The target is a CENP-V/GFA domain-containing protein from Alphaproteobacteria.

Target sequence: MSDSTIHSGGCNCGALRLEARGAPKRVGLCHCQTCRRQSGSAYSAFVVWDRDRVTISGPAHMWRAATEQRHFCPNCGAPVFALDGGPEIEVRLGCLDAAPSGLVPGYELWVGRREHWAVPVEHAAQYPRNRDDGGSPPLSDPVQ

Starting nanobody, numbered sequentially along the chain: EVQLVESGGGLVQAGGSLRLSCVASGITIGDGFFAWYRQPPGNERDWVATIFDGGTKYADSVKGRFTVSRDNAKNTLYLQMNSLEPEDTATYYCWDILRSIWGQGTLVTVSS

Co-folded model of the target and the binder:
């Protein structure tokens, strides 16, 4: 337990909150269709922690996507985190209270869907689809 | 008040079996998102298994030996542990993933 840093965040209305303890495992961008639609943005930035490092409080509704459950505040609609049944949690970077957060994406997913005006994050690994690292299931895009 | 209470731990010989229970009060287990974790003596807590509306998932170290299930009539989660090994020795916790609520834990000791 060497890192005592706390990353706090939540939805717009304050009803759904979370605290993540310590450094995240990884930070990424996803350009997949599901992430675009759920965020209402050209891409989603997300931060991954071990689930047991994150305390969640308040109400969350869920939508079950192809490979994970995406949780959002039922009062204000903000998407906050996603779970896939594994030991990790994906937190929407935009929900962190600190802006700028100081967190830098180390990879981008579904890069073939990146808007032509968006510049790839320097030094971030560029994946055509999800990460192929043998870990927790990545974000997926079931677009037919 | 929401509580999760584990029971069923104890001393068992290697190769044996044990069934852990986690009784919930103040919340309904239902089709919710619950996990079993374990903390070996002197070590970090490790994920063991998850049960949720989409099914079940298991850590590689227990796959094929452990089965998580629930009985909604009894508002209880179970962890069936078969072919136990000394490395399975730990305090086992059930956990409400969405509410971040832990049980008190139940100790399992597997002797060689």
């Amino acid at each position: 337990m060497s890192d005592s840093t706390i990353h706090s965040g939540g939805c717009n209305c304050g009803a759904l909150r979370l605290e993540a303890r310590g450094a995240p495992k990884r930070v990424g961008l996803c350009h997949c269709q599901t992430c675009r639609r759920q965020s209402g943005s050209a891409y989603s930035a997300f931060v991954v922690w071990d689930r047991d490092r994150v305390t969640i409080s308040g109400p969350a509704h869920m939508w079950r996507a192809a490979t994970e459950q995406r949780h959002f505040c039922p009062n204000c609609g903000a998407p906050v985190f996603a779970l896939d049944g594994g030991p990790e949690i994906e937190v929407r970077l935009g929900c962190l209270d600190a802006a700028p957060s100081g967190l830098v994406p180390g990879y981008e997913l579904w890069v073939g869907r990146r808007e032509h005006w968006a510049v790839p994050v320097e030094h971030a690994a560029q994946y055509p689809r999800n990460r192929d690292d043998g870990g927790s299931p990545p974000l997926s895009d079931p677009v037919q | 008040e929401v509580q999760l209470v584990e029971s069923g731990g104890g001393l068992v010989q290697a190769g044996g079996s044990l069934r852990l229970s986690c009784v919930a009060s103040g919340i309904t287990i239902g089709d919710g998102f619950f996990a079993w974790y374990r903390q070996p003596p002197g070590n970090e807590r490790d994920w063991v298994a998850t049960i949720f509306d989409g099914g079940t998932k298991y850590a590689d170290s227990v796959k094929g030996r452990f089965t998580v299930s629930r009985d909604n009539a009894k508002n209880t989660l179970y962890l069936q542990m078969n072919s136990l090994e000394p490395e399975d020795t730990a305090t086992y916790y059930c956990w409400d993933i969405l509410r971040s609520i832990w049980g008190q834990g139940t100790l399992v000791t597997v002797s060689s």

All structures and effects described here are computed predictions, not measurements.

The binder's Gly54 in CDR2 only grazes target Arg64 and Gln69, while its Trp95 in CDR3 rests against target Arg51 and Asp52. What does G54S + W95N do?

Prediction: The pair is deleterious, and the starting sequence remains the working design. Ser54 stays as peripheral as glycine, Asn95 makes no lasting contact, and binder Ser100 loses its hydrogen bond to target Arg51. Removing the broad indole ring from this target helix is the likelier cause.

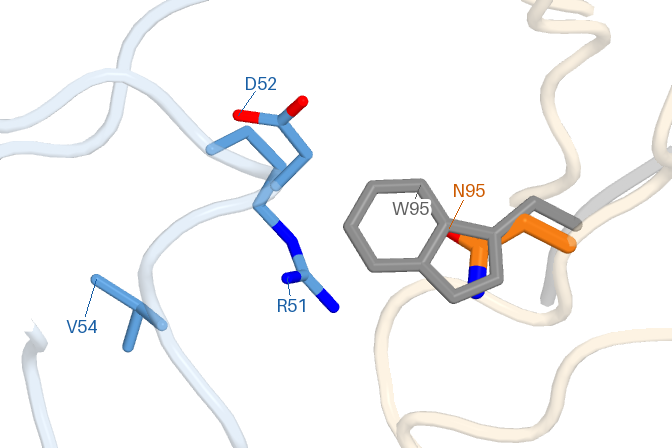
W95N beside target Arg51, Asp52 and Val54, with the old side chain gray, the new one orange and target residues blue. Dashes in these pictures mark polar contacts in a single prediction; the text follows the consensus of the predictions, so the two can differ.

In CDR1, binder Phe33 lies against target Gln69, Leu83 and Gly85; in CDR3, Leu98 meets target His71 and Phe81. How does F33W + L98I fare?

Prediction: This candidate is neutral and is not kept. Trp33 retains the old contacts, reaches target Asp84 and hydrogen-bonds to Gln69, as binder Asp53 now does too. Ile98 merely skims its surroundings, so gains at one position may offset looser packing at the other.

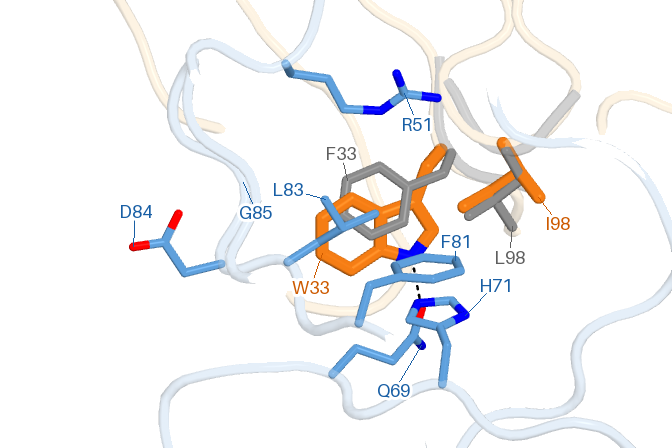
F33W + L98I among target Gln69, His71, Phe81 and Leu83.

Binder Lys57 in CDR2 hydrogen-bonds to the backbone of target Asp84 and touches Gly85. Binder Ile97 in CDR3 lies along target Arg51, bonding to it through its own backbone. What follows from K57T + I97E?

Prediction: The effect is deleterious. Thr57 bonds to the Gly85 backbone instead, and Glu97 adds a salt bridge to Arg51, while binder Ser100 loses its bond to that arginine. An exposed charge pair may gain too little to repay what the two mutations give up.

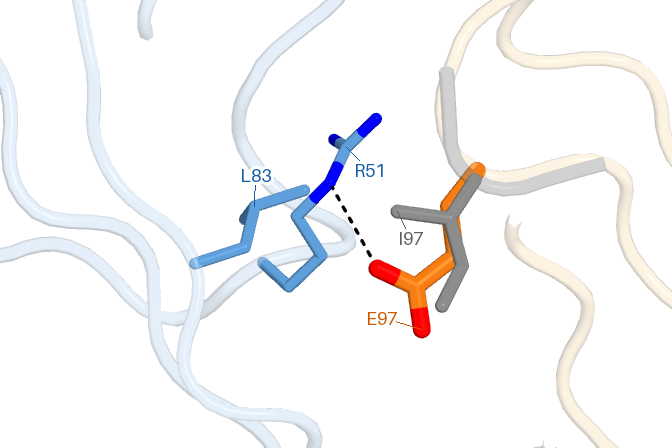
I97E near target Arg51 and Leu83.

Within CDR2, Phe52 covers target Gly85 and Asp53 forms a salt bridge with target Arg64. What happens with F52L + D53W?

Prediction: The candidate is strongly deleterious, and its placement on the target is too uncertain to read contacts from. Losing an aromatic ring and swapping a charge partner for a bulky group could each contribute.

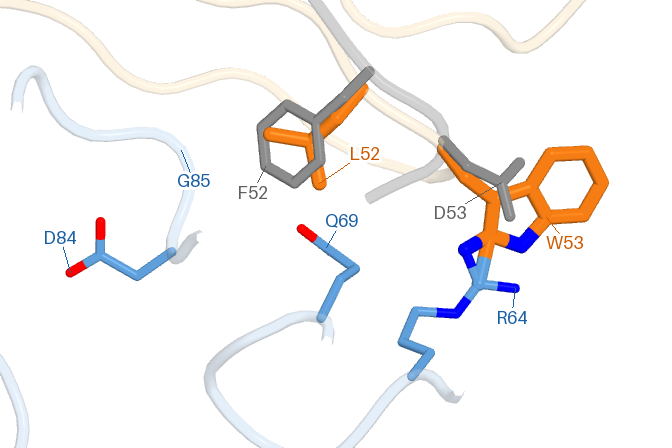
F52L + D53W with target Arg64, Gln69, Asp84 and Gly85.

Binder Phe52 sits on target Gly85, and Leu98 on target His71 and Phe81. What is the effect of F52G + L98K?

Prediction: It is severely deleterious, leaving no reliable docked arrangement. Glycine removes the ring altogether and lysine brings charge to a largely nonpolar patch, but their effects cannot be separated.

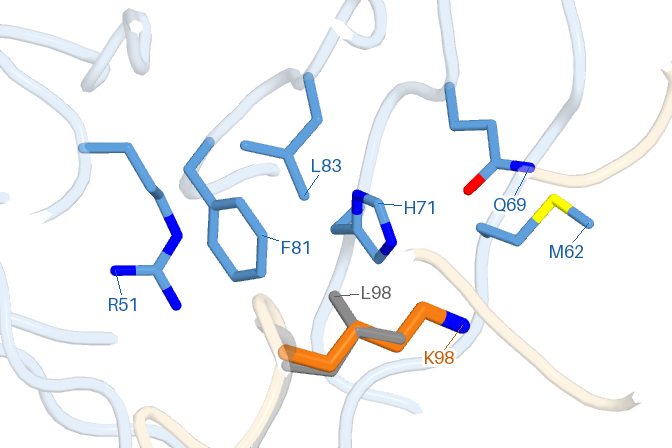
L98K near target His71, Phe81 and Leu83.

Near Leu98 and its target partners His71 and Phe81, binder Ser100 touches target Thr55 and hydrogen-bonds to Arg51 and the Ile56 backbone. How does L98V + S100R compare with the working design?

Prediction: A large deleterious effect results, with no dependable model of the complex. Valine has less reach than leucine, and arginine would put a long, positive side chain beside target Arg51, so both are plausible culprits.

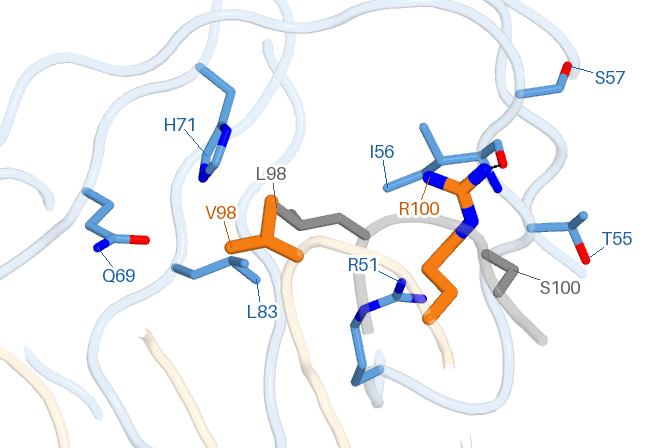
L98V + S100R with target Arg51, Thr55, Ile56 and His71.

Binder Phe52 contacts target Gly85, and Ile97 contacts target Arg51. What comes of F52A + I97T?

Prediction: These mutations are strongly deleterious. Ala52 only brushes target Gln69. Thr97 preserves the Arg51 contacts, yet binder Trp95 comes away from Arg51 and Asp52. Every candidate so far that removes the ring at 52 fares badly, which suggests it matters, although none changes it alone.

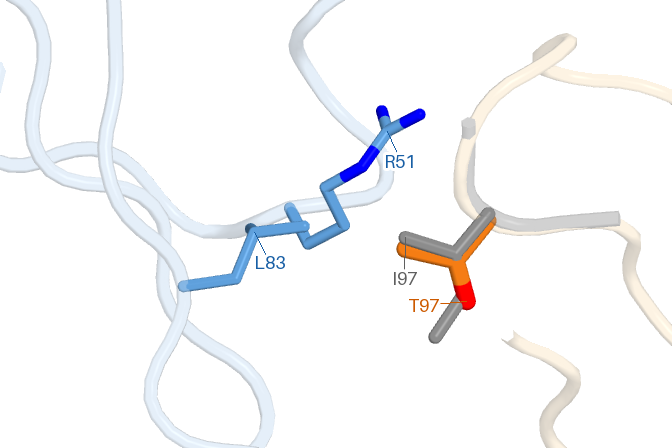
I97T beside target Arg51 and Leu83.

Binder Arg99 in CDR3 just reaches target Ile56, while Ser100 engages target Arg51, Thr55 and Ile56. What does R99K + S100D do?

Prediction: The pair is deleterious. Lys99 has no persistent contact, Asp100 lacks the serine's hydrogen bonds, and framework Trp102 leaves target Asp52. A carboxylate cannot donate a hydrogen bond as a hydroxyl can, which may explain the poorer fit.

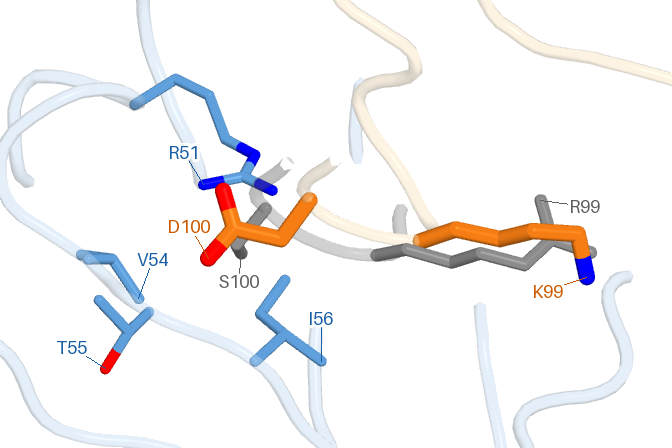
R99K + S100D near target Arg51, Thr55 and Ile56.

Leu98 supplies the binder's contact with target His71 and Phe81, and Ser100 its bonds to target Arg51 and Ile56. How does L98G + S100N turn out?

Prediction: It proves highly deleterious, and the binder cannot be placed with confidence. Glycine gives up the leucine's packing and may loosen CDR3, while asparagine may not reproduce the serine's bonding geometry.

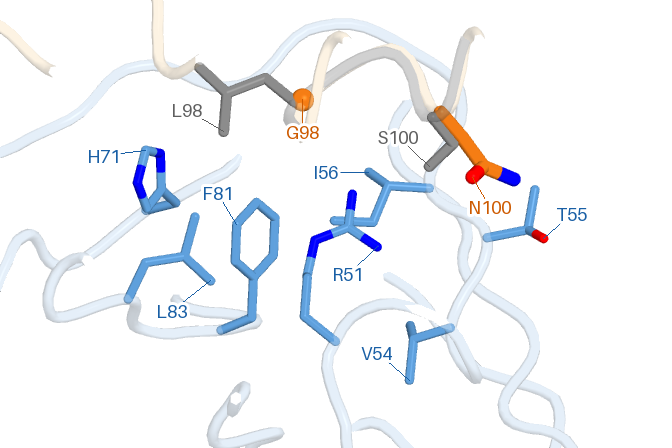
L98G + S100N laid onto the earlier design's pose, with target Arg51, Ile56, His71 and Phe81.

Binder Asp53 pairs with target Arg64, and Ser100 bonds to target Arg51 and Ile56. What is expected of D53S + S100D?

Prediction: The outcome is deleterious. Ser53 exchanges the salt bridge for a hydrogen bond to target Gln69, and Asp100 hardly reaches Thr55. Aspartate at 100 again fails to pair with nearby Arg51, so proximity of opposite charges seems insufficient.

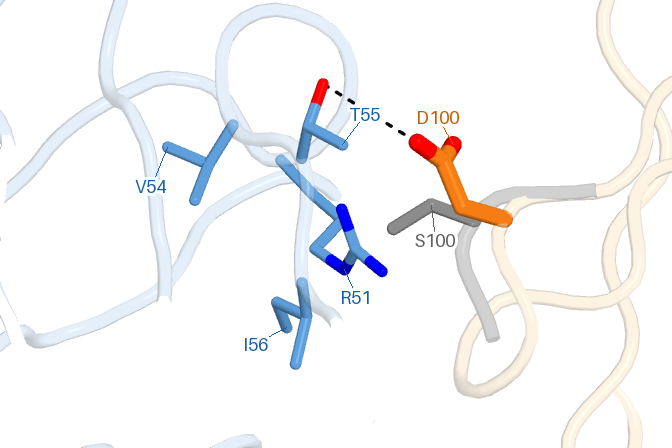
S100D beside target Arg51, Val54, Thr55 and Ile56.

With binder Asp53 bridging to target Arg64 and Leu98 against target His71 and Phe81, what does D53N + L98F change?

Prediction: This combination is deleterious. Phe98 extends its packing to target Leu83, and binder Lys57 settles against Asp84. However, Asn53 has only a backbone hydrogen bond to Arg64, and binder Ser100 loses its bond to Arg51. The lost polar interactions probably outweigh the added packing.

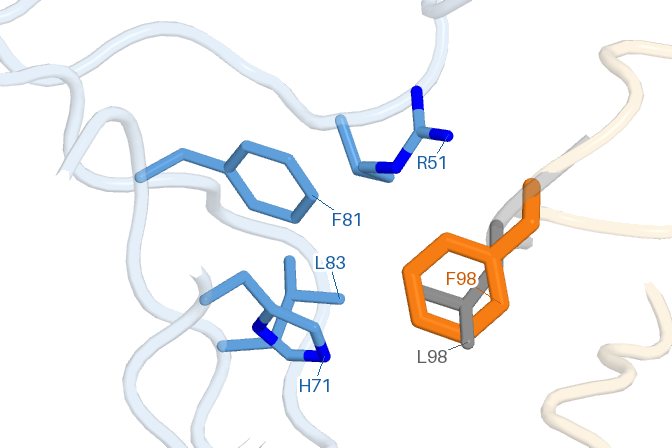
L98F among target Arg51, His71, Phe81 and Leu83.

Binder Asp53 and Ile97 each meet a target arginine, Arg64 and Arg51 respectively. How does D53E + I97D perform?

Prediction: The candidate is deleterious. Glu53 keeps the charge but loses the salt bridge, suggesting that aspartate's length matters. Asp97 gains a bridge to Arg51, while binder Trp95 loses touch with target Asp52. As with Glu97, the new charge pair does not produce a net gain.

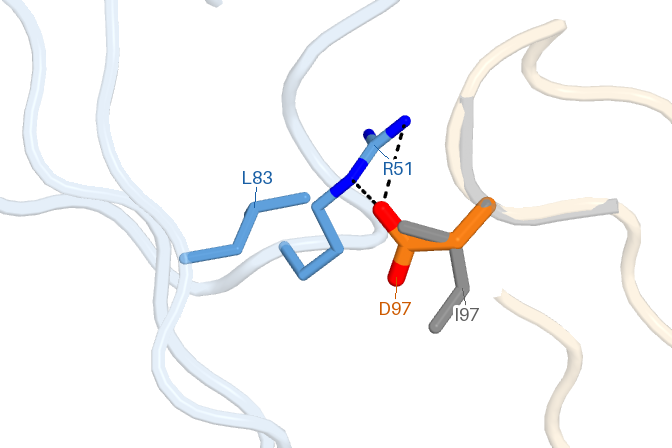
I97D near target Arg51 and Leu83.

Binder Ile97 and Ser100 both contact target Arg51, and the serine also meets Thr55 and Ile56. What results from I97W + S100R?

Prediction: The result is strongly deleterious, with no trustworthy binding geometry. Two large side chains may crowd Arg51. Arg100 has appeared in a similarly poor candidate, so Trp97 cannot be judged separately.

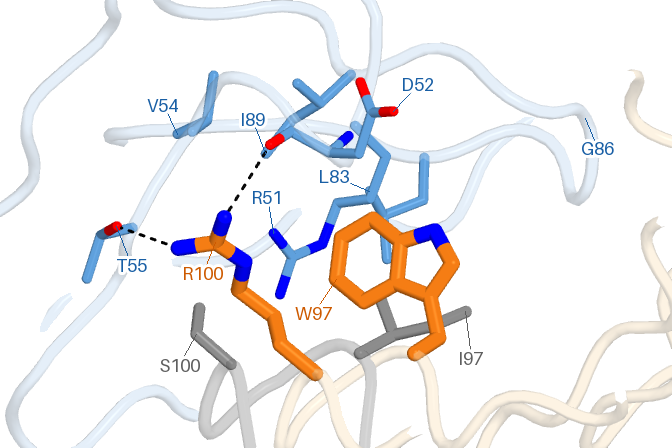
I97W + S100R with target Arg51, Asp52, Thr55 and Leu83.

Binder Phe33 touches target Gln69, Leu83 and Gly85, and Ile97 flanks target Arg51. What about F33W + I97L?

Prediction: The mutations are neutral, and the working design is still the starting one. Trp33 again hydrogen-bonds to Gln69, Leu97 reproduces the isoleucine's contacts, and binder Lys57 gains contact with Asp84. Both positions appear to tolerate these hydrophobic replacements.

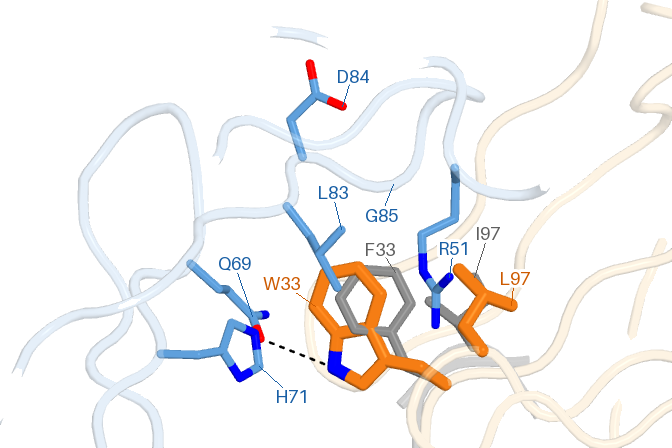
F33W + I97L near target Arg51, Gln69, Leu83 and Gly85.

Binder Lys57 meets target Asp84 and Gly85, while Ser100 lies by target Arg51, Thr55 and Ile56. What does K57E + S100F bring?

Prediction: Its effect is large and deleterious, and no credible complex emerges. Glutamate could repel Asp84, and phenylalanine offers bulk with no hydroxyl; either might be responsible.

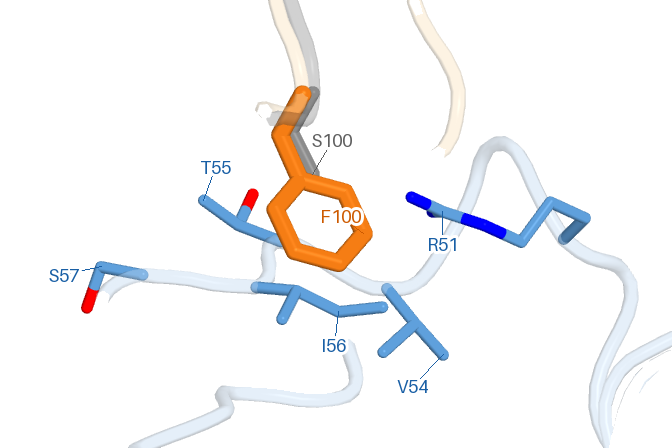
S100F laid onto the earlier design's pose, beside target Arg51, Thr55 and Ile56.

Binder Gly54 has only glancing contact with target Arg64 and Gln69, and Ile97 lies along target Arg51. How does G54L + I97M fare?

Prediction: The pair is beneficial and becomes the working design. Leu54 nestles against target Arg64, Thr67 and Glu68, and Met97 maintains the Arg51 contacts. Binder Asp53 gains a hydrogen bond to Gln69, though Leu98 loses Phe81. Leucine covers surface that glycine and serine hardly reach, making it the likelier contributor, but neither mutation is tested alone.

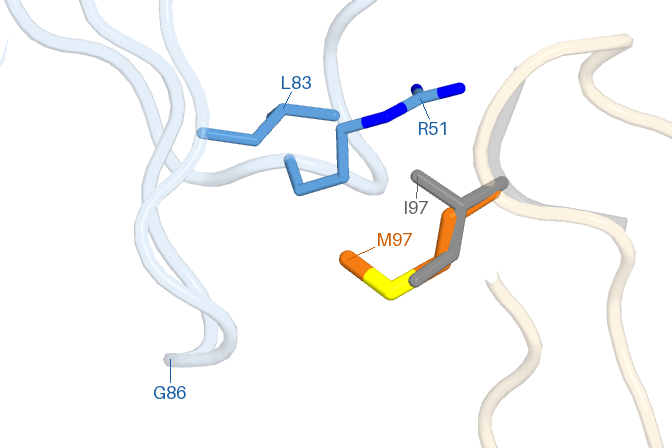
I97M with target Arg51, Leu83 and Gly86.

In this working design, Phe33 contacts target Gln69, Leu83 and Gly85, and Phe52 contacts target Asp84 and Gly85. What does adding F33M + F52W do?

Prediction: This candidate is beneficial, and both mutations carry forward. Trp52 spans target Glu68, Gln69, Asp84 and Gly85, bridging two loops. Met33 keeps Gln69 and Leu83 but gives up Gly85, and binder Ser100 leaves Thr55. The wider ring plausibly helps, consistent with the poor results for smaller residues at 52, and flexible methionine may make room for it.

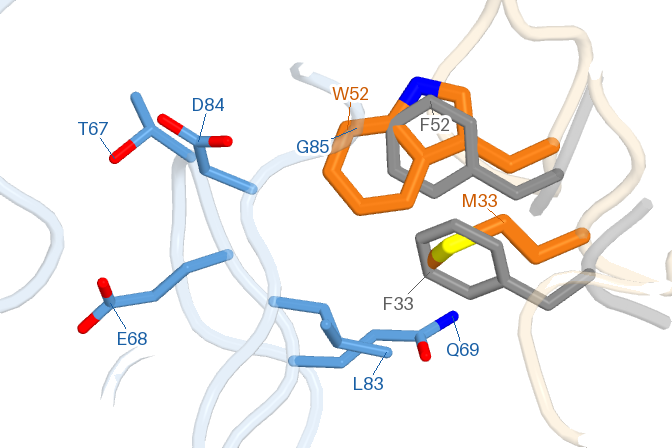
F33M + F52W among target Glu68, Gln69, Leu83, Asp84 and Gly85.

Neither Asp31 nor Phe34, both in the binder's CDR1, has a sustained contact with the target. What is the effect of D31S + F34Y?

Prediction: The pair is neutral and is not adopted. Ser31 and Tyr34 also make no lasting contact, which probably explains why little changes.

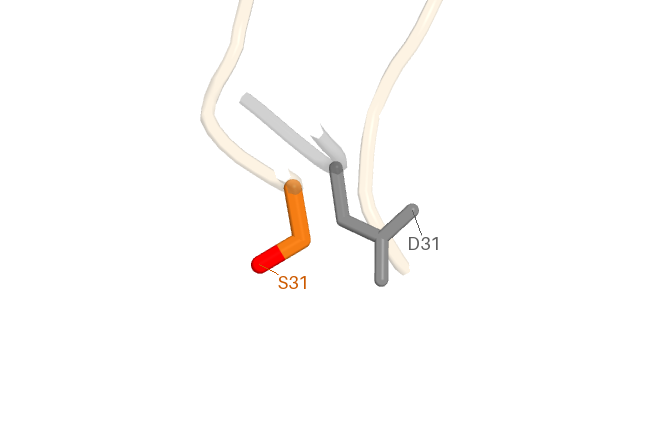
D31S, with no target residue close enough to be drawn.

The best design overall is F33M + F52W + G54L + I97M, whose interface is confidently predicted: EVQLVESGGGLVQAGGSLRLSCVASGITIGDGMFAWYRQPPGNERDWVATIWDLGTKYADSVKGRFTVSRDNAKNTLYLQMNSLEPEDTATYYCWDMLRSIWGQGTLVTVSS

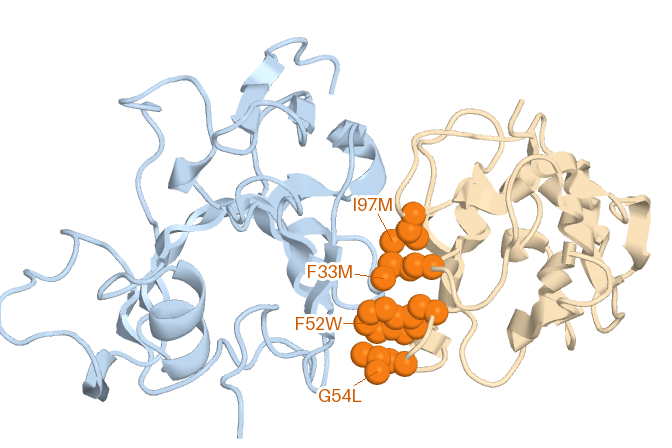
The final complex, with the target pale blue, the binder pale orange and side chains that differ from the start as orange spheres.

The predictions favor a binder that covers the target's Arg64 to Gln69 stretch and Asp84 to Pro87 loop with CDR2 and its neighbors. That means a large aromatic at 52, tryptophan in the best design, leucine at 54, and a sizeable hydrophobic residue at 33 against target Gln69 and Leu83. Asp53 and Lys57 supply charges matched to target Arg64 and Asp84, while Thr50 and Trp47 hold the Gly85 to Pro87 segment.

At the target's Arg51 to Arg53 helix, the predictions favor Trp95 and a medium-sized hydrophobic residue at 97, whose backbone bonds to Arg51. Framework Tyr37, Glu44 and Trp102 complete this patch, though none is varied. Leucine remains the choice at 98, against target His71. Serine is favored at 100 because every candidate replacing it fares worse, even though its contacts fade in the final model.

The changes to avoid are shrinking 52, 95 or 98, replacing Asp53 or Lys57, adding acid at 97, and putting bulk or charge at 100. Because all mutations come in pairs, these single-position preferences are inferences from the predicted outcomes.